Target, lipoprotein LpqH from Mycolicibacterium monacense (possibly a single domain of it): MNDTAVASLVPRCERRQKYLSVRAGNSRGEITGVLDVGGARPVAKWVKIRDLGGFSGDFWEGGVGSIKTVRNDGDTTELGGTAYGVYTARPHELAQTARFSFEVQC

Starting nanobody (VHH): QVQLQESGGGLVQAGGSLRLSCAASGNVTSDTSFGWYRQAPGKEREFVAAILWRDITYYADSVKGRFTISRDNAKNTVYLQMNSLKPEDTAVYYCASDSGLYWGQGTQVTVSS

In silico complex, binder last:
């Protein structure tokens, strides 16, 4: 399962100066994204996925994973890309890349 | 809140080694992800290494095989072991948590040829 569900998660958003932290989760798992929103375009700095679609992993800007979509329009934040991690149901498998996409309305 | 304090920087000859430390306090768990970034004069800050949950590690291509990130959860401390240092490694090194939401003050590393 490479995609994370959108809209079924309870959102939480926090801004600290130029950084916007968006979180969405349910009773099973959570995804958190951190964006630099101080420039002309938002830049995704970090995405943390824990036990969503059975996957736990991270995106780090310039490091692990990749970003395809970053939008911060009005109340809506959208992030899409790839993260590196493991499937929690199969913890003996090597770490691997998985696609993620999530959208939250703050 | 997470508070981060780097130490261990200094002047070293090329081919030498240094170990940087990052003491973390506040709302930190064994599942918190940490990273090291660096910034040389006139350059943008660049990723160096990260240690993720379950101690999964990642390195920038420029430091693979030379640098090792680790942590001691009992001390809430993250380390960057830097071996085979090159003049190009000269920079201020920053410890980060939550991918830049919290940053330390930085520690200067200078590698002379």
């Amino acid at each position: 399962m490479n995609d994370t569900a959108v809209a079924s998660l309870v959102p939480r958003c926090e801004r600290r100066q130029k950084y916007l932290s968006v979180r969405a989760g349910n009773s099973r798992g959570e995804i958190t994204g951190v964006l630099d929103v101080g420039g002309a375009r938002p830049v995704a700095k970090w995405v943390k996925i824990r036990d969503l679609g059975g996957f736990s992993g991270d995106f780090w800007e310039g490091g692990v994973g990749s970003i395809k979509t970053v939008r911060n329009d009005g109340d809506t934040t959208e992030l899409g890309g790839t993260a590196y991690g493991v499937y929690t149901a199969r913890p003996h498998e090597l770490a691997q890349t998985a696609r993620f996409s999530f959208e939250v309305q703050c | 809140q997470v508070q981060l304090q780097e130490s261990g920087g200094g002047l070293v000859q090329a081919g030498g080694s240094l170990r940087l430390s990052c003491a973390a306090s506040g709302n930190v768990t064994s599942d918190t992800s940490f990273g090291w970034y660096r910034q040389a004069p006139g350059k943008e800050r660049e990723f160096v290494a990260a240690i993720l949950w379950r101690d999964i590690t990642y390195y920038a291509d420029s430091v693979k095989g030379r640098f090792t990130i680790s942590r001691d959860n009992a001390k809430n401390t993250v380390y960057l072991q830097m071996n085979s240092l090159k003049p190009e490694d000269t920079a201020v090194y920053y410890c980060a948590s939550d991918s830049g939401l919290y940053w330390g003050q930085g520690t200067q590393v200078t590698v002379s040829s």

Residues are numbered sequentially along each chain, not by an antibody scheme. All structures and outcomes here are computed, and none comes from an experiment.

The site combines exposed aromatic residues (Trp46, Trp60, Tyr84) with charged ones (Lys48, Arg50, Asp58), mostly on strands. Initially, the binder's framework residues Tyr37 and Phe47 and CDR2 residues Ala50 and Leu52 surround target Trp60. Binder Ser33 hydrogen-bonds to target Asp58, while CDR3 reaches target Arg16 and Tyr19. The starting sequence serves as the current lead until a variant outperforms it.

## Variant 1: Tyr58→Leu

Tyr58→Leu in CDR2 leaves predicted binding essentially unchanged. Leucine lies against target Val64 and Tyr84 just as tyrosine does, suggesting that this contact needs no aromatic ring. The edit is not kept.

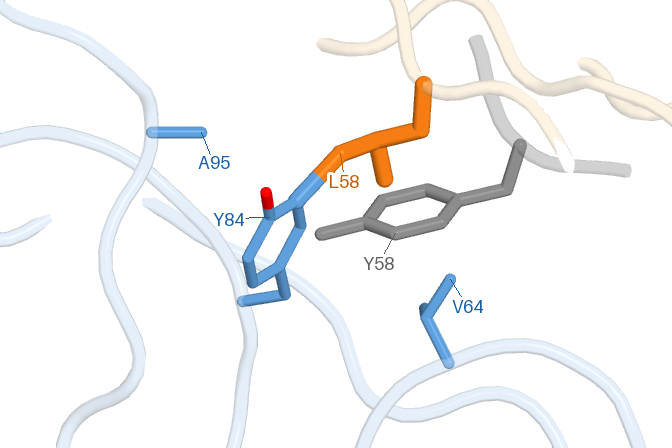
Tyr58→Leu beside target Val64, Tyr84 and Ala95, with the old side chain gray, the new one orange and target residues blue. Each close-up shows one of several predicted models, with close polar atoms joined by dashes; a bond that most other predictions lack is treated as absent in the text.

## Variant 2: Asp98→Asn

With Asp98→Asn in CDR3, predicted binding is improved. Aspartate only grazes target Trp46. Asparagine settles against target Trp46, Lys48 and Trp60, and hydrogen-bonds to Asp58 and, through a backbone interaction, to Lys48. The neutral amide probably helps by removing repulsion from Asp58 and offering it a donor. Although binder Ala50 loses its packing on Trp60, this variant becomes the current lead.

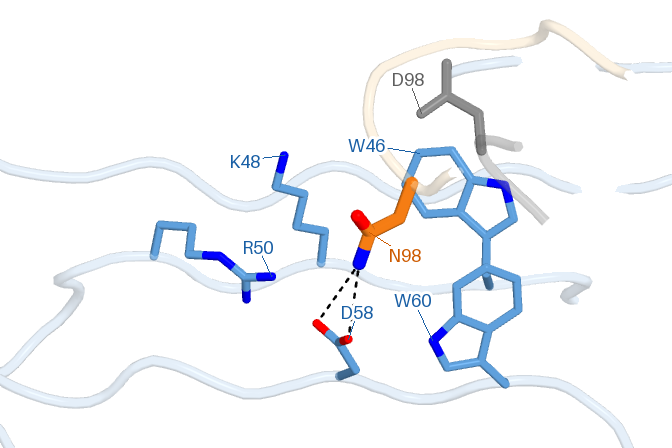
Asp98→Asn among target Trp46, Lys48, Arg50, Asp58 and Trp60.

## Variant 3: Ser99→Glu

Ser99→Glu in CDR3 makes little difference to predicted binding. A hydrogen bond to target Lys48 becomes a salt bridge, but the cost of stripping water from the charges may cancel the attraction. Serine stays.

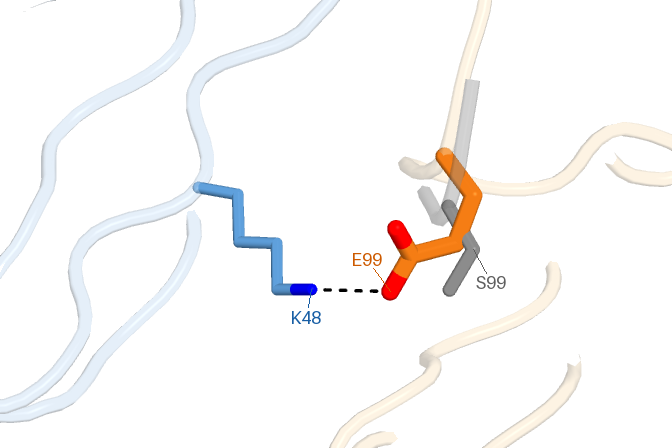
Ser99→Glu next to target Lys48.

## Variant 4: Ser33→Leu

For Ser33→Leu in CDR1, the predicted effect is neutral. Serine hydrogen-bonds to target Asp58 and touches Trp60, whereas leucine gives up the bond and rests against Trp46, Asp58 and Trp60. Some packing is gained elsewhere, but binder Asp31 loses its backbone hydrogen bond and packing with target Arg50. The trade appears even, and the current lead stands.

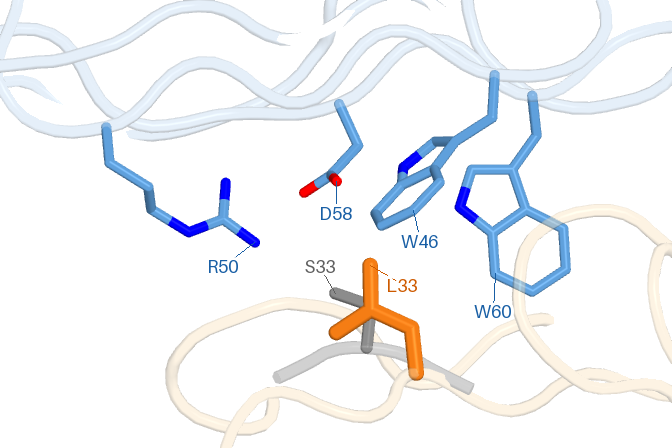
Ser33→Leu with target Trp46, Arg50, Asp58 and Trp60.

## Variant 5: Ser33→Tyr

Ser33→Tyr sharply reduces predicted binding. The complex has no reliable modelled arrangement, so no new contacts can be read. A large, rigid ring may not fit where serine meets target Asp58 and Trp60. The edit is discarded.

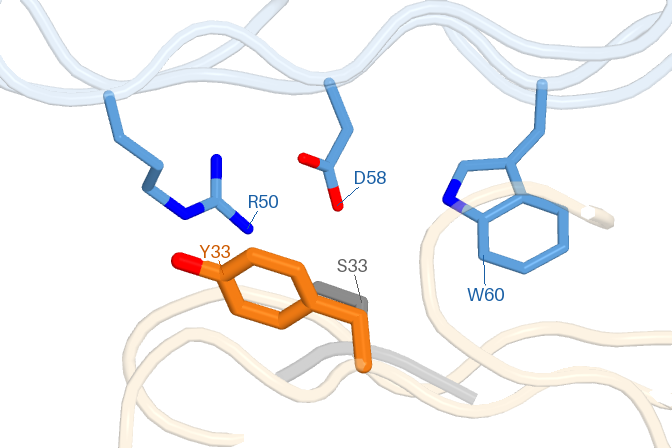
Ser33→Tyr laid onto the earlier design's pose, near target Arg50, Asp58 and Trp60.

## Variant 6: Ser33→Arg

Predicted binding is about the same after Ser33→Arg. Arginine replaces serine's hydrogen bond to target Asp58 with a salt bridge and lies along Trp46 and Trp60. However, it brings positive charge close to target Arg50, with which binder Asp31 again loses contacts. Taken together, these edits suggest that position 33 accommodates flexible bulk without benefiting from it. Serine is retained.

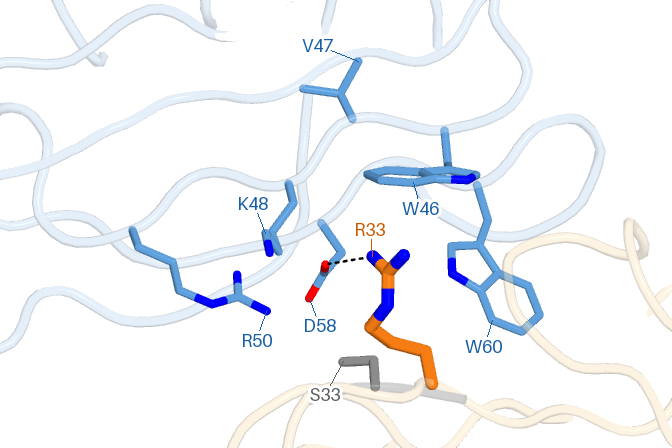
Ser33→Arg among target Trp46, Lys48, Arg50, Asp58 and Trp60.

## Variant 7: Asp31→Gln and Gly35→Tyr

Together, the CDR1 edits Asp31→Gln and Gly35→Tyr have a strongly negative predicted effect. In the current lead, Asp31 holds target Arg50 through a salt bridge and a backbone hydrogen bond, while Gly35 just brushes target Trp60. The variant finds no dependable placement. Lost charge, crowding or both could be responsible, and neither edit is kept.

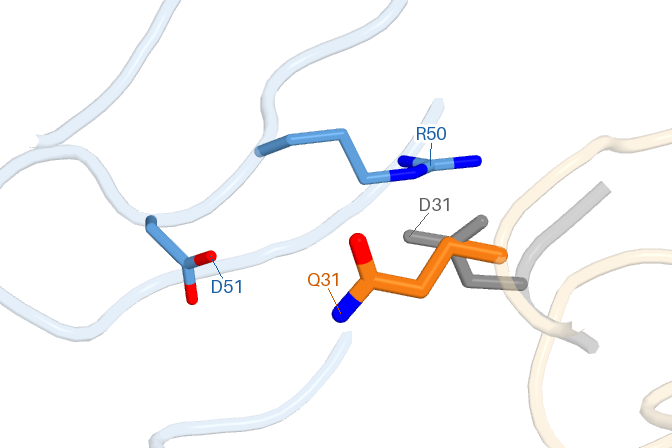
Asp31→Gln beside target Arg50 and Asp51.

## Variant 8: Ala50→Lys

Ala50→Lys in CDR2 greatly reduces predicted binding. Alanine makes only slight contact with target Val64, and with lysine the binder's position becomes uncertain. A long, charged side chain plausibly suits this largely nonpolar spot poorly. Alanine stays.

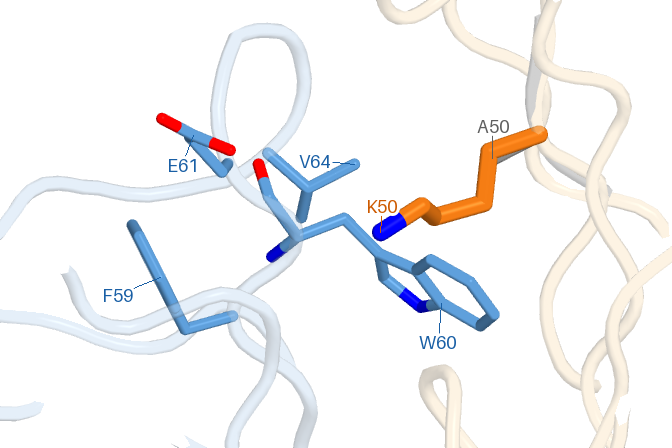
Ala50→Lys laid onto the earlier design's pose, near target Phe59, Trp60, Glu61 and Val64.

## Variant 9: Tyr58→Gln

Predicted binding is greatly improved by Tyr58→Gln. Glutamine keeps tyrosine's contacts with target Val64 and Tyr84, and binder Phe47 now also reaches Val64. A slim side chain with a polar tip may fit better here than either tyrosine or leucine, though the contacts hardly explain so large a gain. This variant, which also carries Asn98, becomes the current lead.

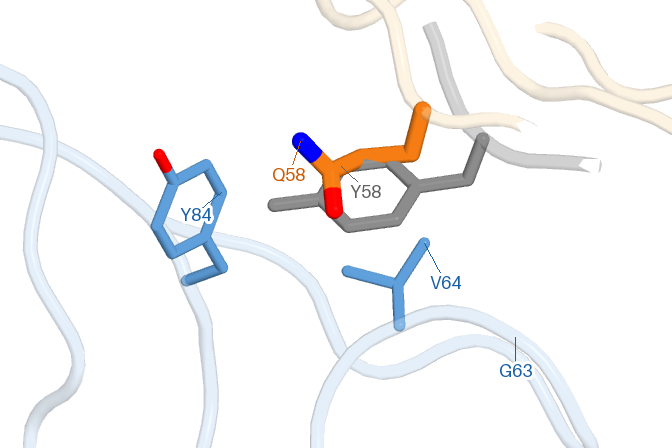
Tyr58→Gln with target Gly63, Val64 and Tyr84.

## Variant 10: Gln58→His and Ser97→Tyr

Combining Gln58→His in CDR2 with Ser97→Tyr in CDR3 leaves predicted binding much reduced. Histidine still meets target Val64 and Tyr84, but Tyr97 makes no lasting contact, whereas Ser97 has a backbone hydrogen bond with target Trp46. The binder shifts, breaking the hydrogen bonds from its Asp31 and Ser33 to target Arg50 and Asp58, respectively. Either edit could cause the shift, and both are dropped.

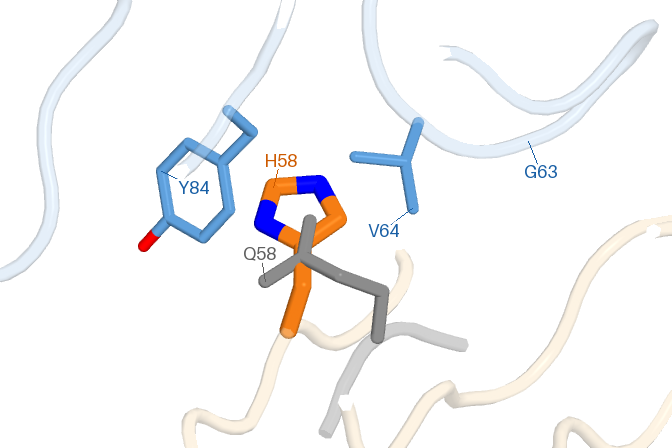
Gln58→His with target Gly63, Val64 and Tyr84.

## Variant 11: Ile56→Thr and Gln58→Asn

The predicted effect of Ile56→Thr with Gln58→Asn, both in CDR2, is negative. Isoleucine rests on target Tyr84 and Ala95, while threonine only skims Tyr84. Asparagine contacts target Gly63 and Val64 but no longer Tyr84. Both replacements are smaller, so poorer coverage of that ring is a reasonable explanation, despite some new framework contacts. The current lead is kept.

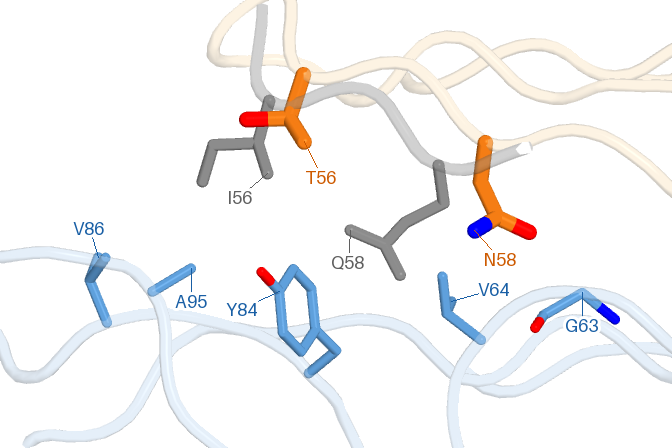
Ile56→Thr and Gln58→Asn near target Gly63, Val64, Tyr84, Val86 and Ala95.

## Variant 12: Asp31→Met and Leu52→Phe

Asp31→Met in CDR1 plus Leu52→Phe in CDR2 reduces predicted binding substantially. Methionine keeps the backbone hydrogen bond with target Arg50 but loses aspartate's packing there and its salt bridge to nearby Lys48. Phenylalanine extends leucine's contact with target Asp58 to Trp60 and Val64, while binder Phe47 loses Val64. Lost charge pairing or the ring's bulk could be the cause, so extra packing at one position is no guarantee of progress. Neither edit is adopted.

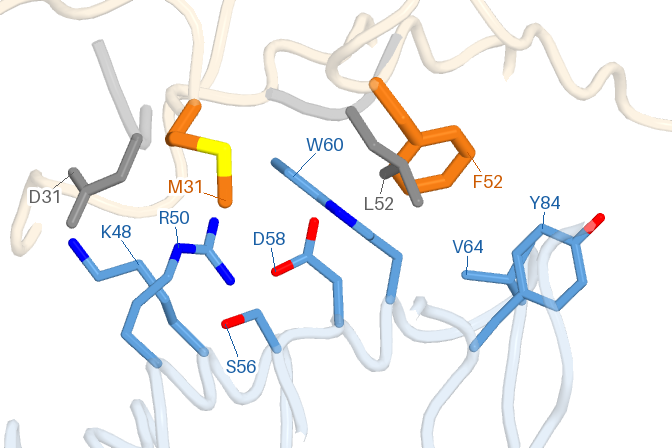
Asp31→Met and Leu52→Phe with target Lys48, Arg50, Asp58, Trp60 and Val64.

## Variant 13: Ala50→Ser

Ala50→Ser has a large negative predicted effect. A faint contact with target Val64 gives way to one with Trp60, and binder Phe47, Ile56 and Gln58 lose packing on target Val64, Ala95 and Tyr84, respectively. Since small serine fares poorly as well as long lysine, polarity may be the shared problem. Alanine remains.

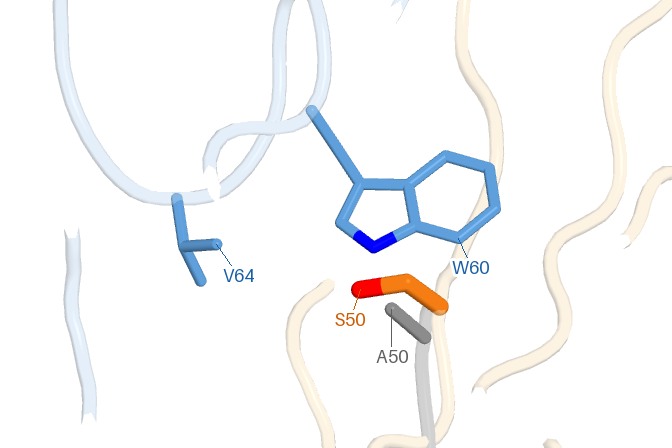
Ala50→Ser beside target Trp60 and Val64.

## Variant 14: Phe34→Tyr and Trp53→Val

Phe34→Tyr in CDR1 and Trp53→Val in CDR2 together improve predicted binding. Position 34 is only marginally in contact with target Trp60, before and after. Valine preserves tryptophan's packing on target Arg50 and Ser56 but gives up Gly57. The contacts offer no clear reason for the gain, and neither edit can be credited alone. Both enter the current lead.

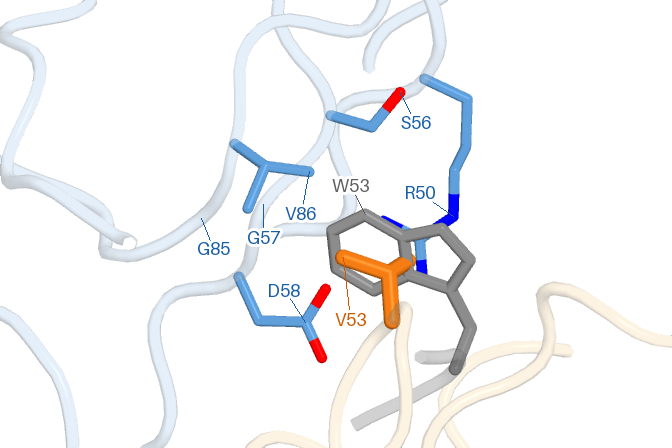
Trp53→Val near target Arg50, Ser56, Gly57 and Val86.

## Variant 15: Ser97→Ala

Predicted binding is reduced by Ser97→Ala in CDR3. Serine lightly touches target Trp46 and Trp60, and alanine has no stable contact. Although CDR2 gains some packing, binder Asn98 and Ser99 lose contacts with target Lys48, and binder Leu101 leaves target Glu14. The serine hydroxyl may help hold CDR3 in shape. The edit is not kept.

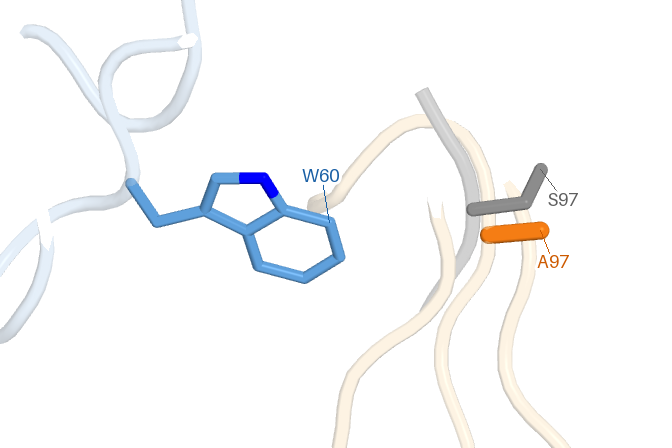
Ser97→Ala beside target Trp60.

## Variant 16: Ala96→Gly and Ser97→Lys

With Ala96→Gly and Ser97→Lys in CDR3, the predicted effect is negative. Glycine lacks the methyl group that rests on target Trp60, and lysine, like serine, only brushes target Trp46 and Trp60. Binder Ser99 again loses its hydrogen bond to target Lys48, consistent with a loop disturbed by either edit. The current lead stands.

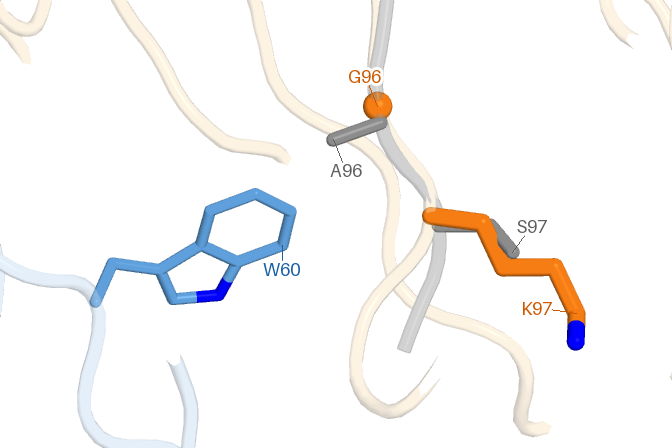
Ala96→Gly and Ser97→Lys beside target Trp60.

## What the target wants

Variant 14 is the best design, carrying Phe34→Tyr, Trp53→Val, Tyr58→Gln and Asp98→Asn. Its interface is modelled with confidence, and its predicted binding is greatly improved over the start.

Final sequence: QVQLQESGGGLVQAGGSLRLSCAASGNVTSDTSYGWYRQAPGKEREFVAAILVRDITQYADSVKGRFTISRDNAKNTVYLQMNSLKPEDTAVYYCASNSGLYWGQGTQVTVSS

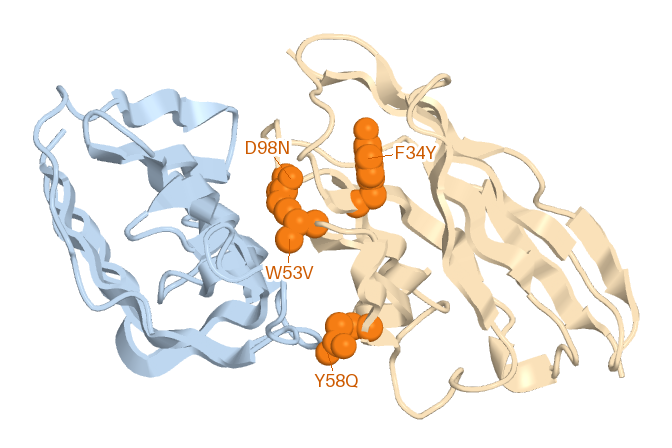
The whole final complex, with the target pale blue, the binder pale orange and side chains that differ from the start as orange spheres.

At the center, the predictions favor a neutral amide at binder position 98, lying against target Trp46, Lys48 and Trp60 and hydrogen-bonding to Asp58. Binder Tyr37 and Ala96 also cover Trp60. The target's charged residues are met by binder Asp31 and Ser33 at Arg50, Ser33 at Asp58, and Ser99 at Lys48. New salt bridges from positions 33 or 99 bring no predicted gain.

Around target Val64 and Tyr84, the predictions favor glutamine at binder position 58, supported by Phe47 and Ile56. Valine suffices at binder position 53, at least alongside Tyr34, and CDR3's Leu101 and Tyr102 extend the interface toward target Glu14 and Arg16.

The predictions argue against polar replacements for binder Ala50, tyrosine at position 33 and alanine in place of Ser97. Replacing Asp31, shrinking Ile56 or Ala96, and enlarging Gly35, Leu52 or Ser97 also warrant caution, though that evidence comes only from paired edits.